Q: An arginine in a loop of the target faces the nanobody. What are the two proteins?

A: The target is the PpiC domain of the chaperone SurA from Methylococcus capsulatus. All structures and changes in binding here are computed, with nothing measured.

Q: These are the sequences, numbered sequentially rather than by an antibody scheme.

Target: DREYRLGHILIATPREASPDEVKKARERADRVVKELKAGLDFKDASIRYSDDPQALEGGDLGWRKLSEIPSHIAEVVGGMKDGEVSDPIRSPGGYHIVKMLA

Starting nanobody: EVQLQASGGGLVQAGGSLRLSCAASRSLSSIVSMGWYRQAPGKQRELVASILRSGSTTYPDSVKGRFAISRDNAENTVYLQMNSLKPEDTAVYYCNTELSFYGEFWGQGTQVTVSS

Predicted starting complex, target first:
């Protein structure tokens, strides 16, 4: 099976986030995606914006098989080209932004 | 993923205290947040405490001032100190974790019964 190397940024929502909190998180995630598409380096974006515990290490998840990726992210990843940055992906934990690194 | 083991429930008289424990199978520093939820018969599950990796905590008004969540990174354990317990606190208590990319994981519940 093909392996994917992904960058990951989390824009977290609070537990039991209100609709307003979800909206604000989406607005933040949209701004991050806009900056990435405008040329911001993904590692720098992770350090600056990501709530992931490993944000300071640049968000590189390493190589993953499609079966090792949560299904809702896998659906997006399967259609991405090398270098592409996803739109924000909603989960209970917040908004995920992924980049196809290879 | 992560395995969670909750313990410390039991029977206690109103006004009493209990401390629940939730041991995690991985370092707490790799977890975005941990939380305690409860569910009484016929009611929806509700959040009663959460703690972020940063140490920031959140409580609903129904338990604020009475419950305190804390963690011990060396033991990979999160605690819920429950003071001034009331019969309406009777429920099954669950802990859970939020792993960033991989989502949520839940522990088995522990019963807390508060007698009047």
């Amino acid at each position: 099976d093909r392996e994917y190397r992904l960058g990951h940024i989390l824009i977290a929502t609070p537990r039991e986030a209100s609709p307003d909190e979800v909206k604000k998180a989406r607005e933040r995630a949209d701004r991050v995606v806009k900056e990435l598409k405008a040329g911001l380096d993904f590692k720098d974006a992770s350090i600056r914006y990501s709530d992931d515990p490993q944000a300071l290490e640049g968000g590189d998840l390493g190589w993953r098989k499609l079966s090792e990726i949560p299904s809702h992210i896998a659906e997006v990843v399967g259609g991405m080209k090398d270098g592409e940055v996803s739109d924000p992906i909603r989960s209970p934990g917040g908004y995920h932004i992924v980049k196809m690194l290879a | 993923e992560v395995q969670l083991q909750a313990s410390g429930g039991g029977l206690v008289q109103a006004g009493g205290s209990l401390r629940l424990s939730c041991a995690a199978s991985r370092s707490l520093s790799s977890i975005v947040s941990m939380g305690w939820y409860r569910q009484a018969p016929g009611k929806q599950r509700e959040l009663v405490a959460s703690i972020l990796r940063s140490g920031s905590t959140t409580y609903p008004d129904s338990v604020k001032g009475r419950f305190a969540i804390s963690r011990d990174n060396a033991e990979n354990t999160v605690y819920l100190q429950m003071n001034s317990l009331k019969p309406e606190d009777t429920a099954v208590y669950y802990c859970n974790t939020e792993l960033s990319f991989y989502g949520e994981f839940w522990g088995q519940g522990t019963q807390v019964t508060v007698s009047s």

Where do they meet?

A: Binder Ser33, Tyr37 and Asn96 hydrogen-bond to that arginine, target Arg15. In CDR3, Ser100 bonds to target Asp52 and Tyr102 to target Arg64, while Phe101 nestles among target His8, Leu61, Ile69, Pro70 and Ile73.

Q: What comes of replacing the binder's serine 29 to tryptophan and phenylalanine 101 to tyrosine?

A: The variant is a poorer predicted binder, with no reliable pose. Ser29 only grazed target Pro53. Tyrosine's hydroxyl may suit the largely nonpolar pocket badly, but either replacement could be responsible.

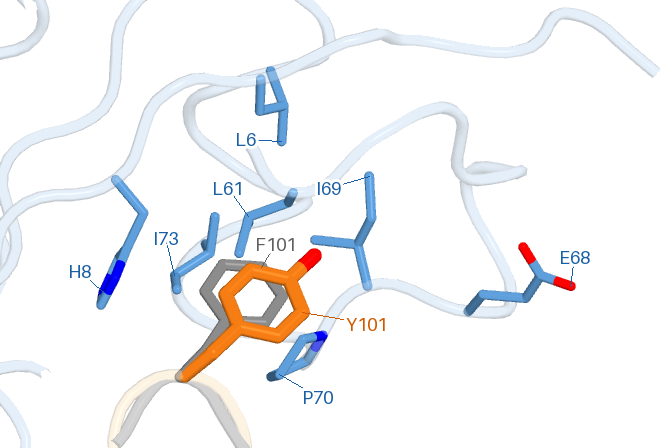
Phenylalanine 101 to tyrosine near target His8, Leu61 and Ile69, with the old side chain gray, the new orange and the target blue. Here and below, any dashes link polar atoms that lie close in one sampled model; the text follows the consensus of the predictions, so the two can differ.

Q: Valine 32 to tryptophan, with serine 100 to glycine?

A: The modelled interface deteriorates, and the pose is uncertain. Tryptophan may crowd the spot where Val32, in CDR1, met target Pro53, and glycine lacks serine's hydroxyl for target Asp52.

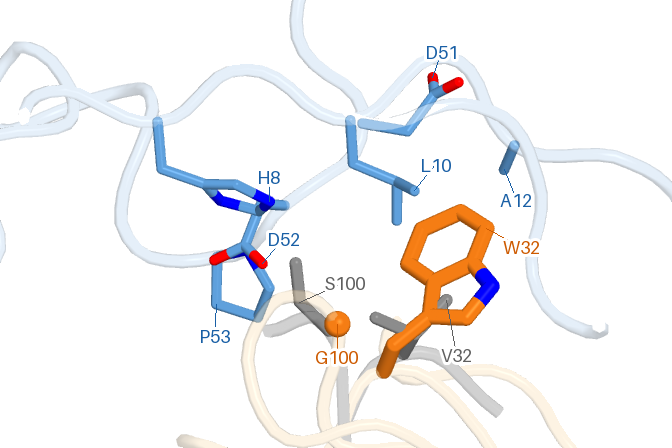
Valine 32 to tryptophan and serine 100 to glycine, with target Leu10, Asp52 and Pro53.

Q: Arginine 53 to serine and tyrosine 102 to glycine?

A: This gives a poorer predicted binder that cannot be placed confidently. Both side chains shrink, plausibly sacrificing CDR2's contact with target Pro53 and the bond to target Arg64.

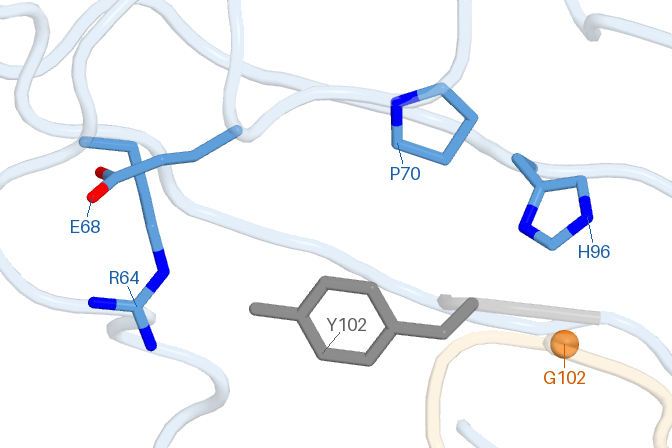
Tyrosine 102 to glycine, overlaid on the earlier pose, with target Arg64 and Pro70.

Q: What about serine 29 to arginine, serine 30 to tyrosine, methionine 34 to threonine and phenylalanine 101 to leucine?

A: The modelled interface deteriorates, leaving no trustworthy pose. The CDR1 positions had only marginal contacts, so losing the ring at 101 is a plausible, unisolated cause.

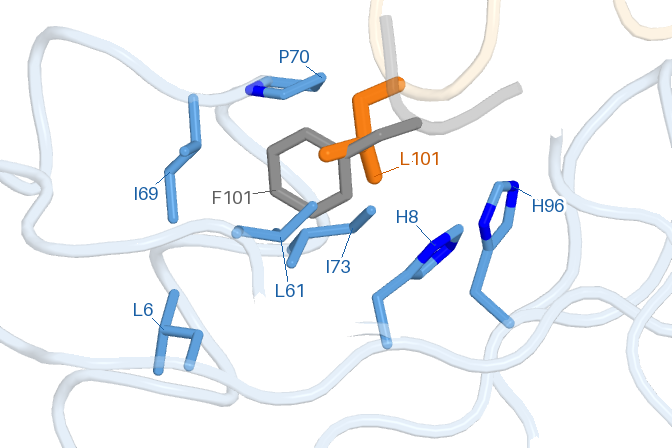
Phenylalanine 101 to leucine among target His8, Leu61 and Ile73.

Q: Isoleucine 31 to methionine?

A: It is a better predicted binder and becomes the running best. Either CDR1 side chain merely brushes target Pro53, so contacts leave the gain unexplained.

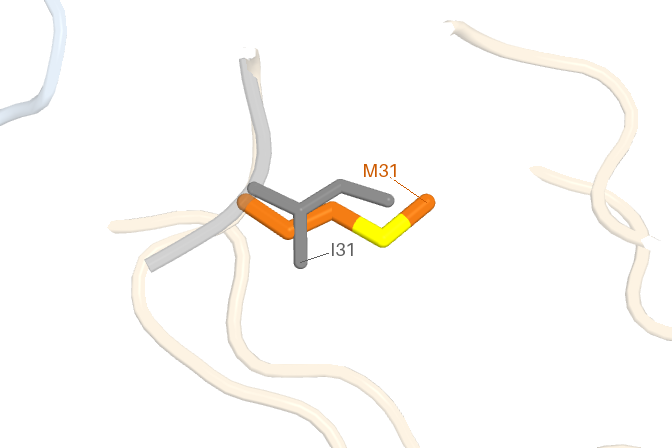
Isoleucine 31 to methionine, with no target residue close enough to draw.

Q: Serine 29 to threonine, serine 30 to asparagine, asparagine 96 to leucine and serine 100 to asparagine?

A: The modelled interface deteriorates sharply, and no dependable pose emerges. Leucine's side chain cannot hydrogen-bond to target Arg15 as Asn96 did, and the bond to target Asp52 is also at risk.

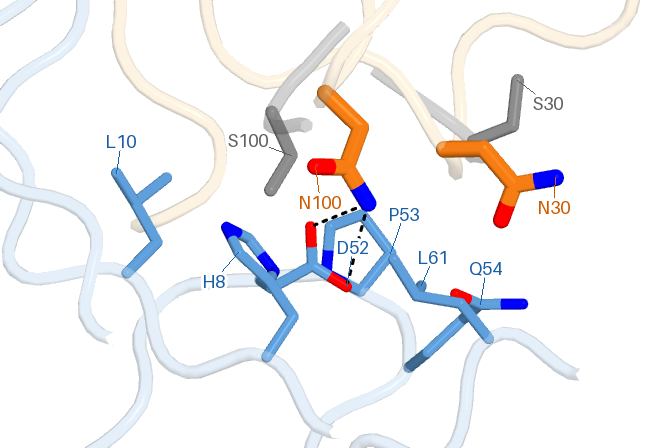
Serine 30 to asparagine and serine 100 to asparagine, with target Asp52 and Pro53.

Q: Serine 30 to isoleucine, serine 50 to aspartate, glutamate 98 to isoleucine and tyrosine 102 to glutamate?

A: The modelled interface improves, and all four carry forward. Asp50, in CDR2, turns a glancing contact into a salt bridge with target Arg15. Ile98 keeps touching target Gly93 and also rests against Arg15. Position 102 loses its bond to target Arg64, which Phe101 now contacts, while position 30 stays peripheral. Enclosing Arg15 probably helps, though the credit cannot be divided.

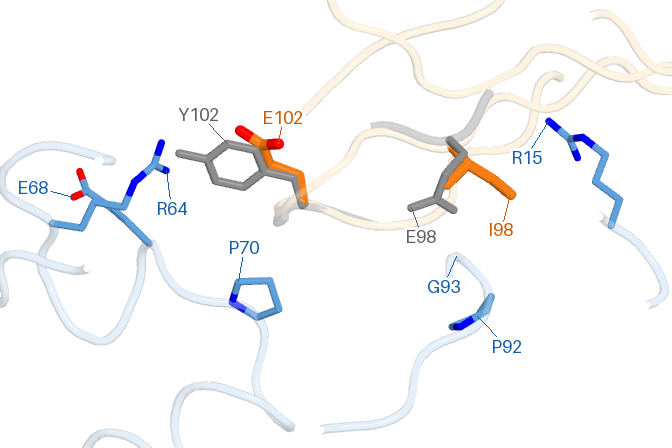
Glutamate 98 to isoleucine and tyrosine 102 to glutamate, with target Arg15, Arg64 and Gly93.

Q: Serine 100 to asparagine alone?

A: That is a much poorer predicted binder, without a credible pose. Serine fitted against target Asp52 while bonding to it; a longer amide probably lacks room.

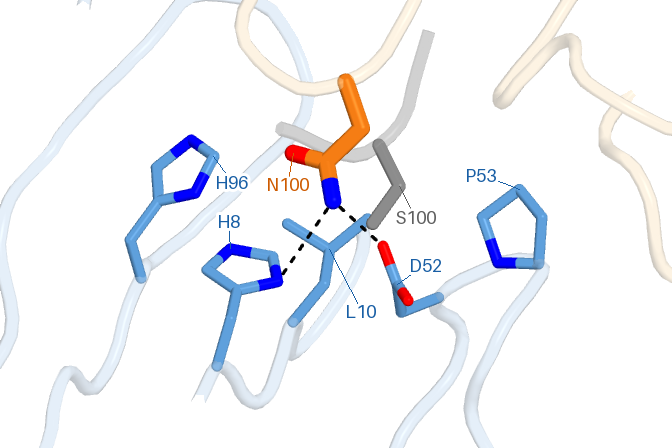
Serine 100 to asparagine, with target His8 and Asp52.

Q: Aspartate 50 to tryptophan and isoleucine 98 to glutamate?

A: The modelled interface holds about level, so the running best stays. Trp50 lies against target Ala12, Thr13 and Pro14, Glu98 takes over the salt bridge to target Arg15, and Ser33 loses its bonds to that arginine. Gains and losses seem to cancel.

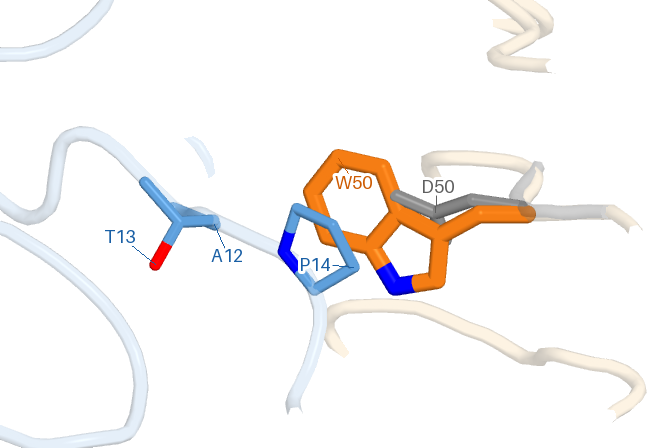
Aspartate 50 to tryptophan, the old binder overlaid on the new pose, with target Ala12, Thr13 and Pro14.

Q: Serine 100 to threonine?

A: The modelled interface deteriorates greatly. Threonine keeps the bond to target Asp52 but loses the close fit, and Tyr37 and Phe101 let go of target Arg15 and Arg64, respectively. One extra methyl apparently shifts the binder.

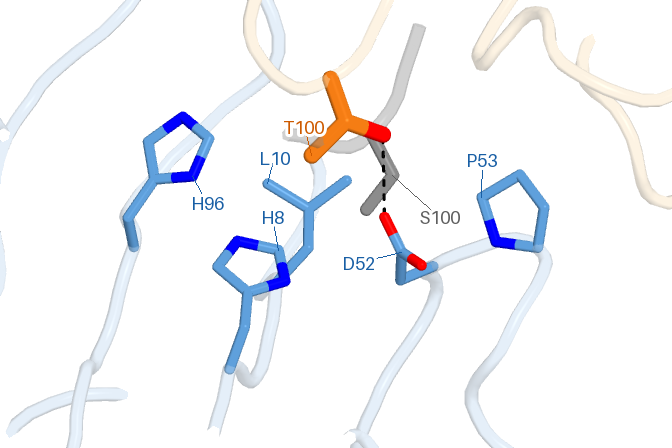
Serine 100 to threonine, with target Leu10 and Asp52.

Q: Methionine 34 to glutamate and leucine 52 to arginine?

A: A better predicted binder results, the new running best. Position 34 still only skims target Arg15, and 52 has no consistent partner before or after. Val32 gains contact with target Leu10, suggesting an indirect effect.

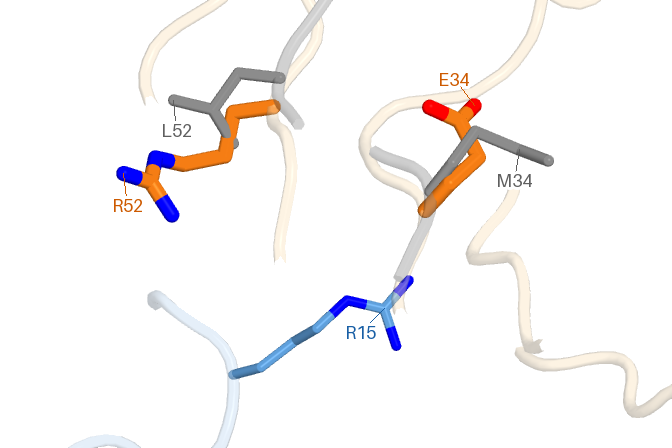
Methionine 34 to glutamate and leucine 52 to arginine, with target Arg15.

Q: Glycine 35 to serine and glutamate 102 to threonine?

A: The variant is a poorer predicted binder. Ser35, in CDR1, adds a hydrogen bond to target Arg15, and Glu104 a salt bridge. However, threonine forfeits the salt bridge Glu102 makes with target Arg64 in the running best, which may outweigh both.

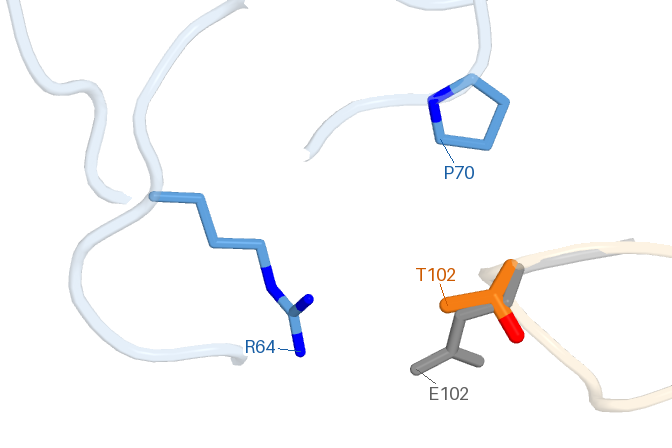
Glutamate 102 to threonine, with target Arg64 and Pro70.

Q: Glutamate 34 to threonine?

A: Predicted binding is essentially unchanged, and Glu34 stays. Both residues scarcely reach target Arg15, so charge here seems dispensable.

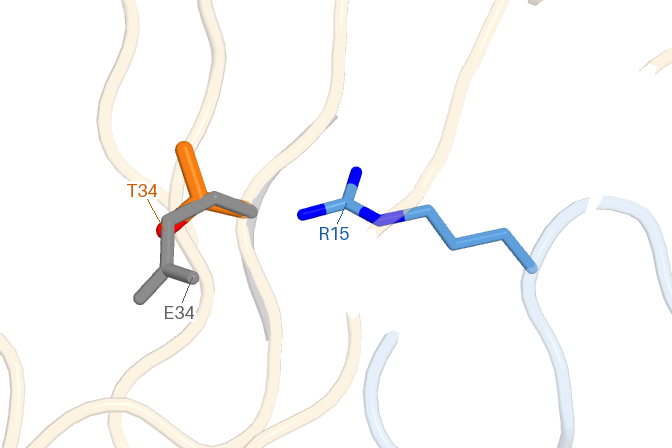
Glutamate 34 to threonine, with target Arg15.

Q: Serine 100 to tyrosine and phenylalanine 101 to serine?

A: This is a far poorer predicted binder, its pose unresolved. The pair probably puts bulk against target Asp52 while emptying the nonpolar pocket.

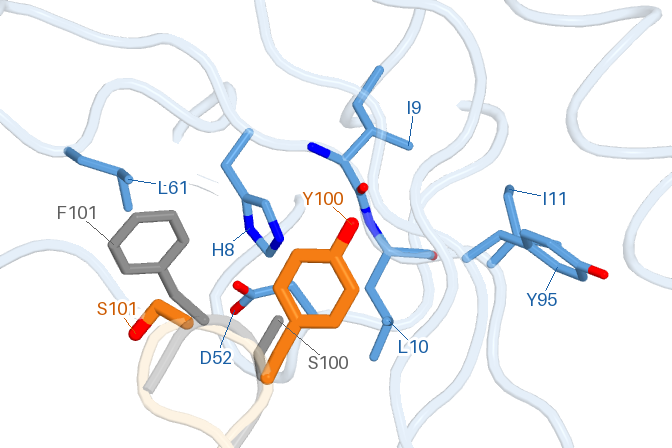
Serine 100 to tyrosine and phenylalanine 101 to serine, overlaid on the earlier pose, with target His8, Asp52 and Leu61.

Q: Methionine 31 to isoleucine, isoleucine 98 to leucine, leucine 99 to glycine and glutamate 102 to tyrosine?

A: The modelled interface deteriorates markedly. Tyr102 leans on target Pro70 instead of pairing with Arg64, and Leu98 trades target Gly93 for Pro92. Gly99 makes no lasting contact but may loosen CDR3, and the earlier gain at 31 is reversed.

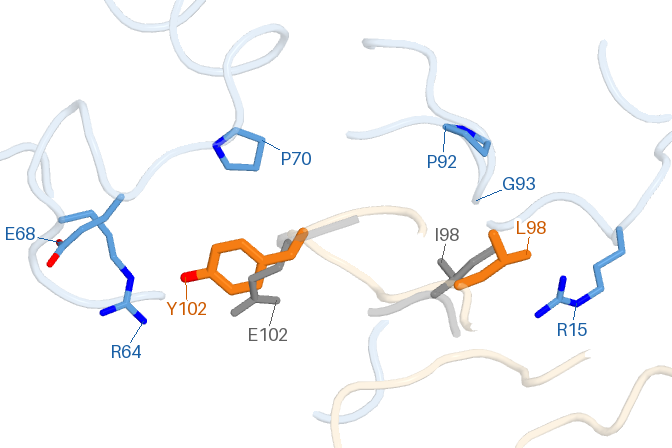
Isoleucine 98 to leucine and glutamate 102 to tyrosine, with target Arg15, Arg64 and Pro92.

Q: Glycine 35 to serine and arginine 53 to asparagine?

A: The modelled interface improves, and both are kept. Where glycine hardly reached target Arg15, Ser35 fits against it and bonds to it. Glu104 bridges to Arg15 too, and Tyr37 bonds to target Glu16. Asn53 preserves contact with target Pro53 while shedding a positive charge. These gains seem to outweigh binder Arg52 approaching the like-charged Arg15.

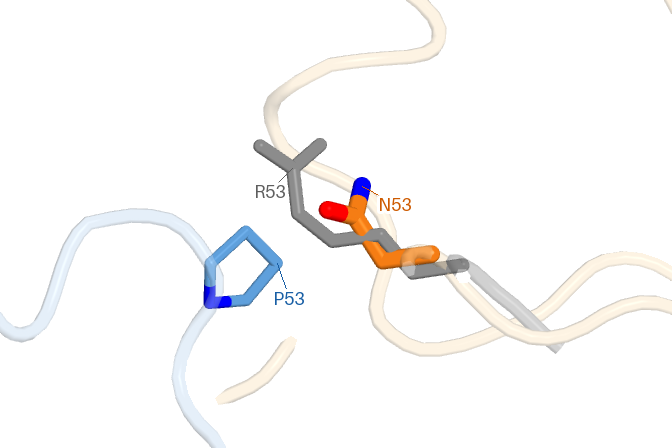
Arginine 53 to asparagine, with target Pro53.

Q: Which design is best overall?

A: That last variant, a far better predicted binder than the start, with a confidently modelled interface.

Final nanobody: EVQLQASGGGLVQAGGSLRLSCAASRSLSIMVSESWYRQAPGKQRELVADIRNSGSTTYPDSVKGRFAISRDNAENTVYLQMNSLKPEDTAVYYCNTILSFEGEFWGQGTQVTVSS

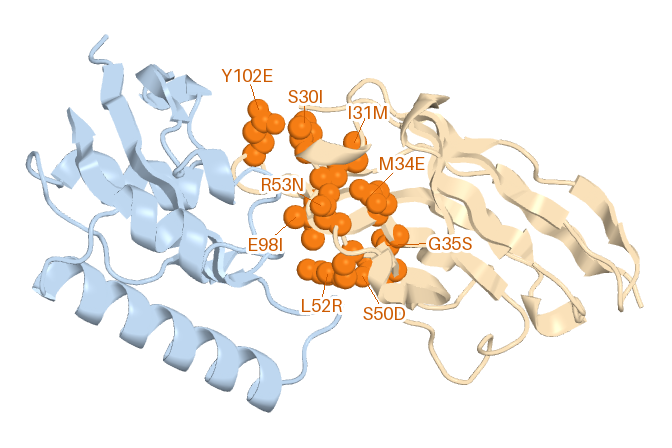
The final complex, with the target pale blue, the binder pale orange and side chains differing from the start as orange spheres.

Q: What does this target want from a binder?

A: The predictions favor surrounding target Arg15 with hydrogen-bonding partners (Ser33, Ser35, Asn96), acids (Asp50, Glu104) and nonpolar contact (Ile98). They favor serine at 100 against target Asp52, and phenylalanine at 101 in the pocket around target Leu61. Methionine at 31 helps for unclear reasons. Glutamate at 102 may be useful near target Arg64, although its salt bridge is absent from the final model.

They disfavor enlarging Ser100, even to threonine. Every variant replacing Phe101 also fares worse, though always alongside other replacements.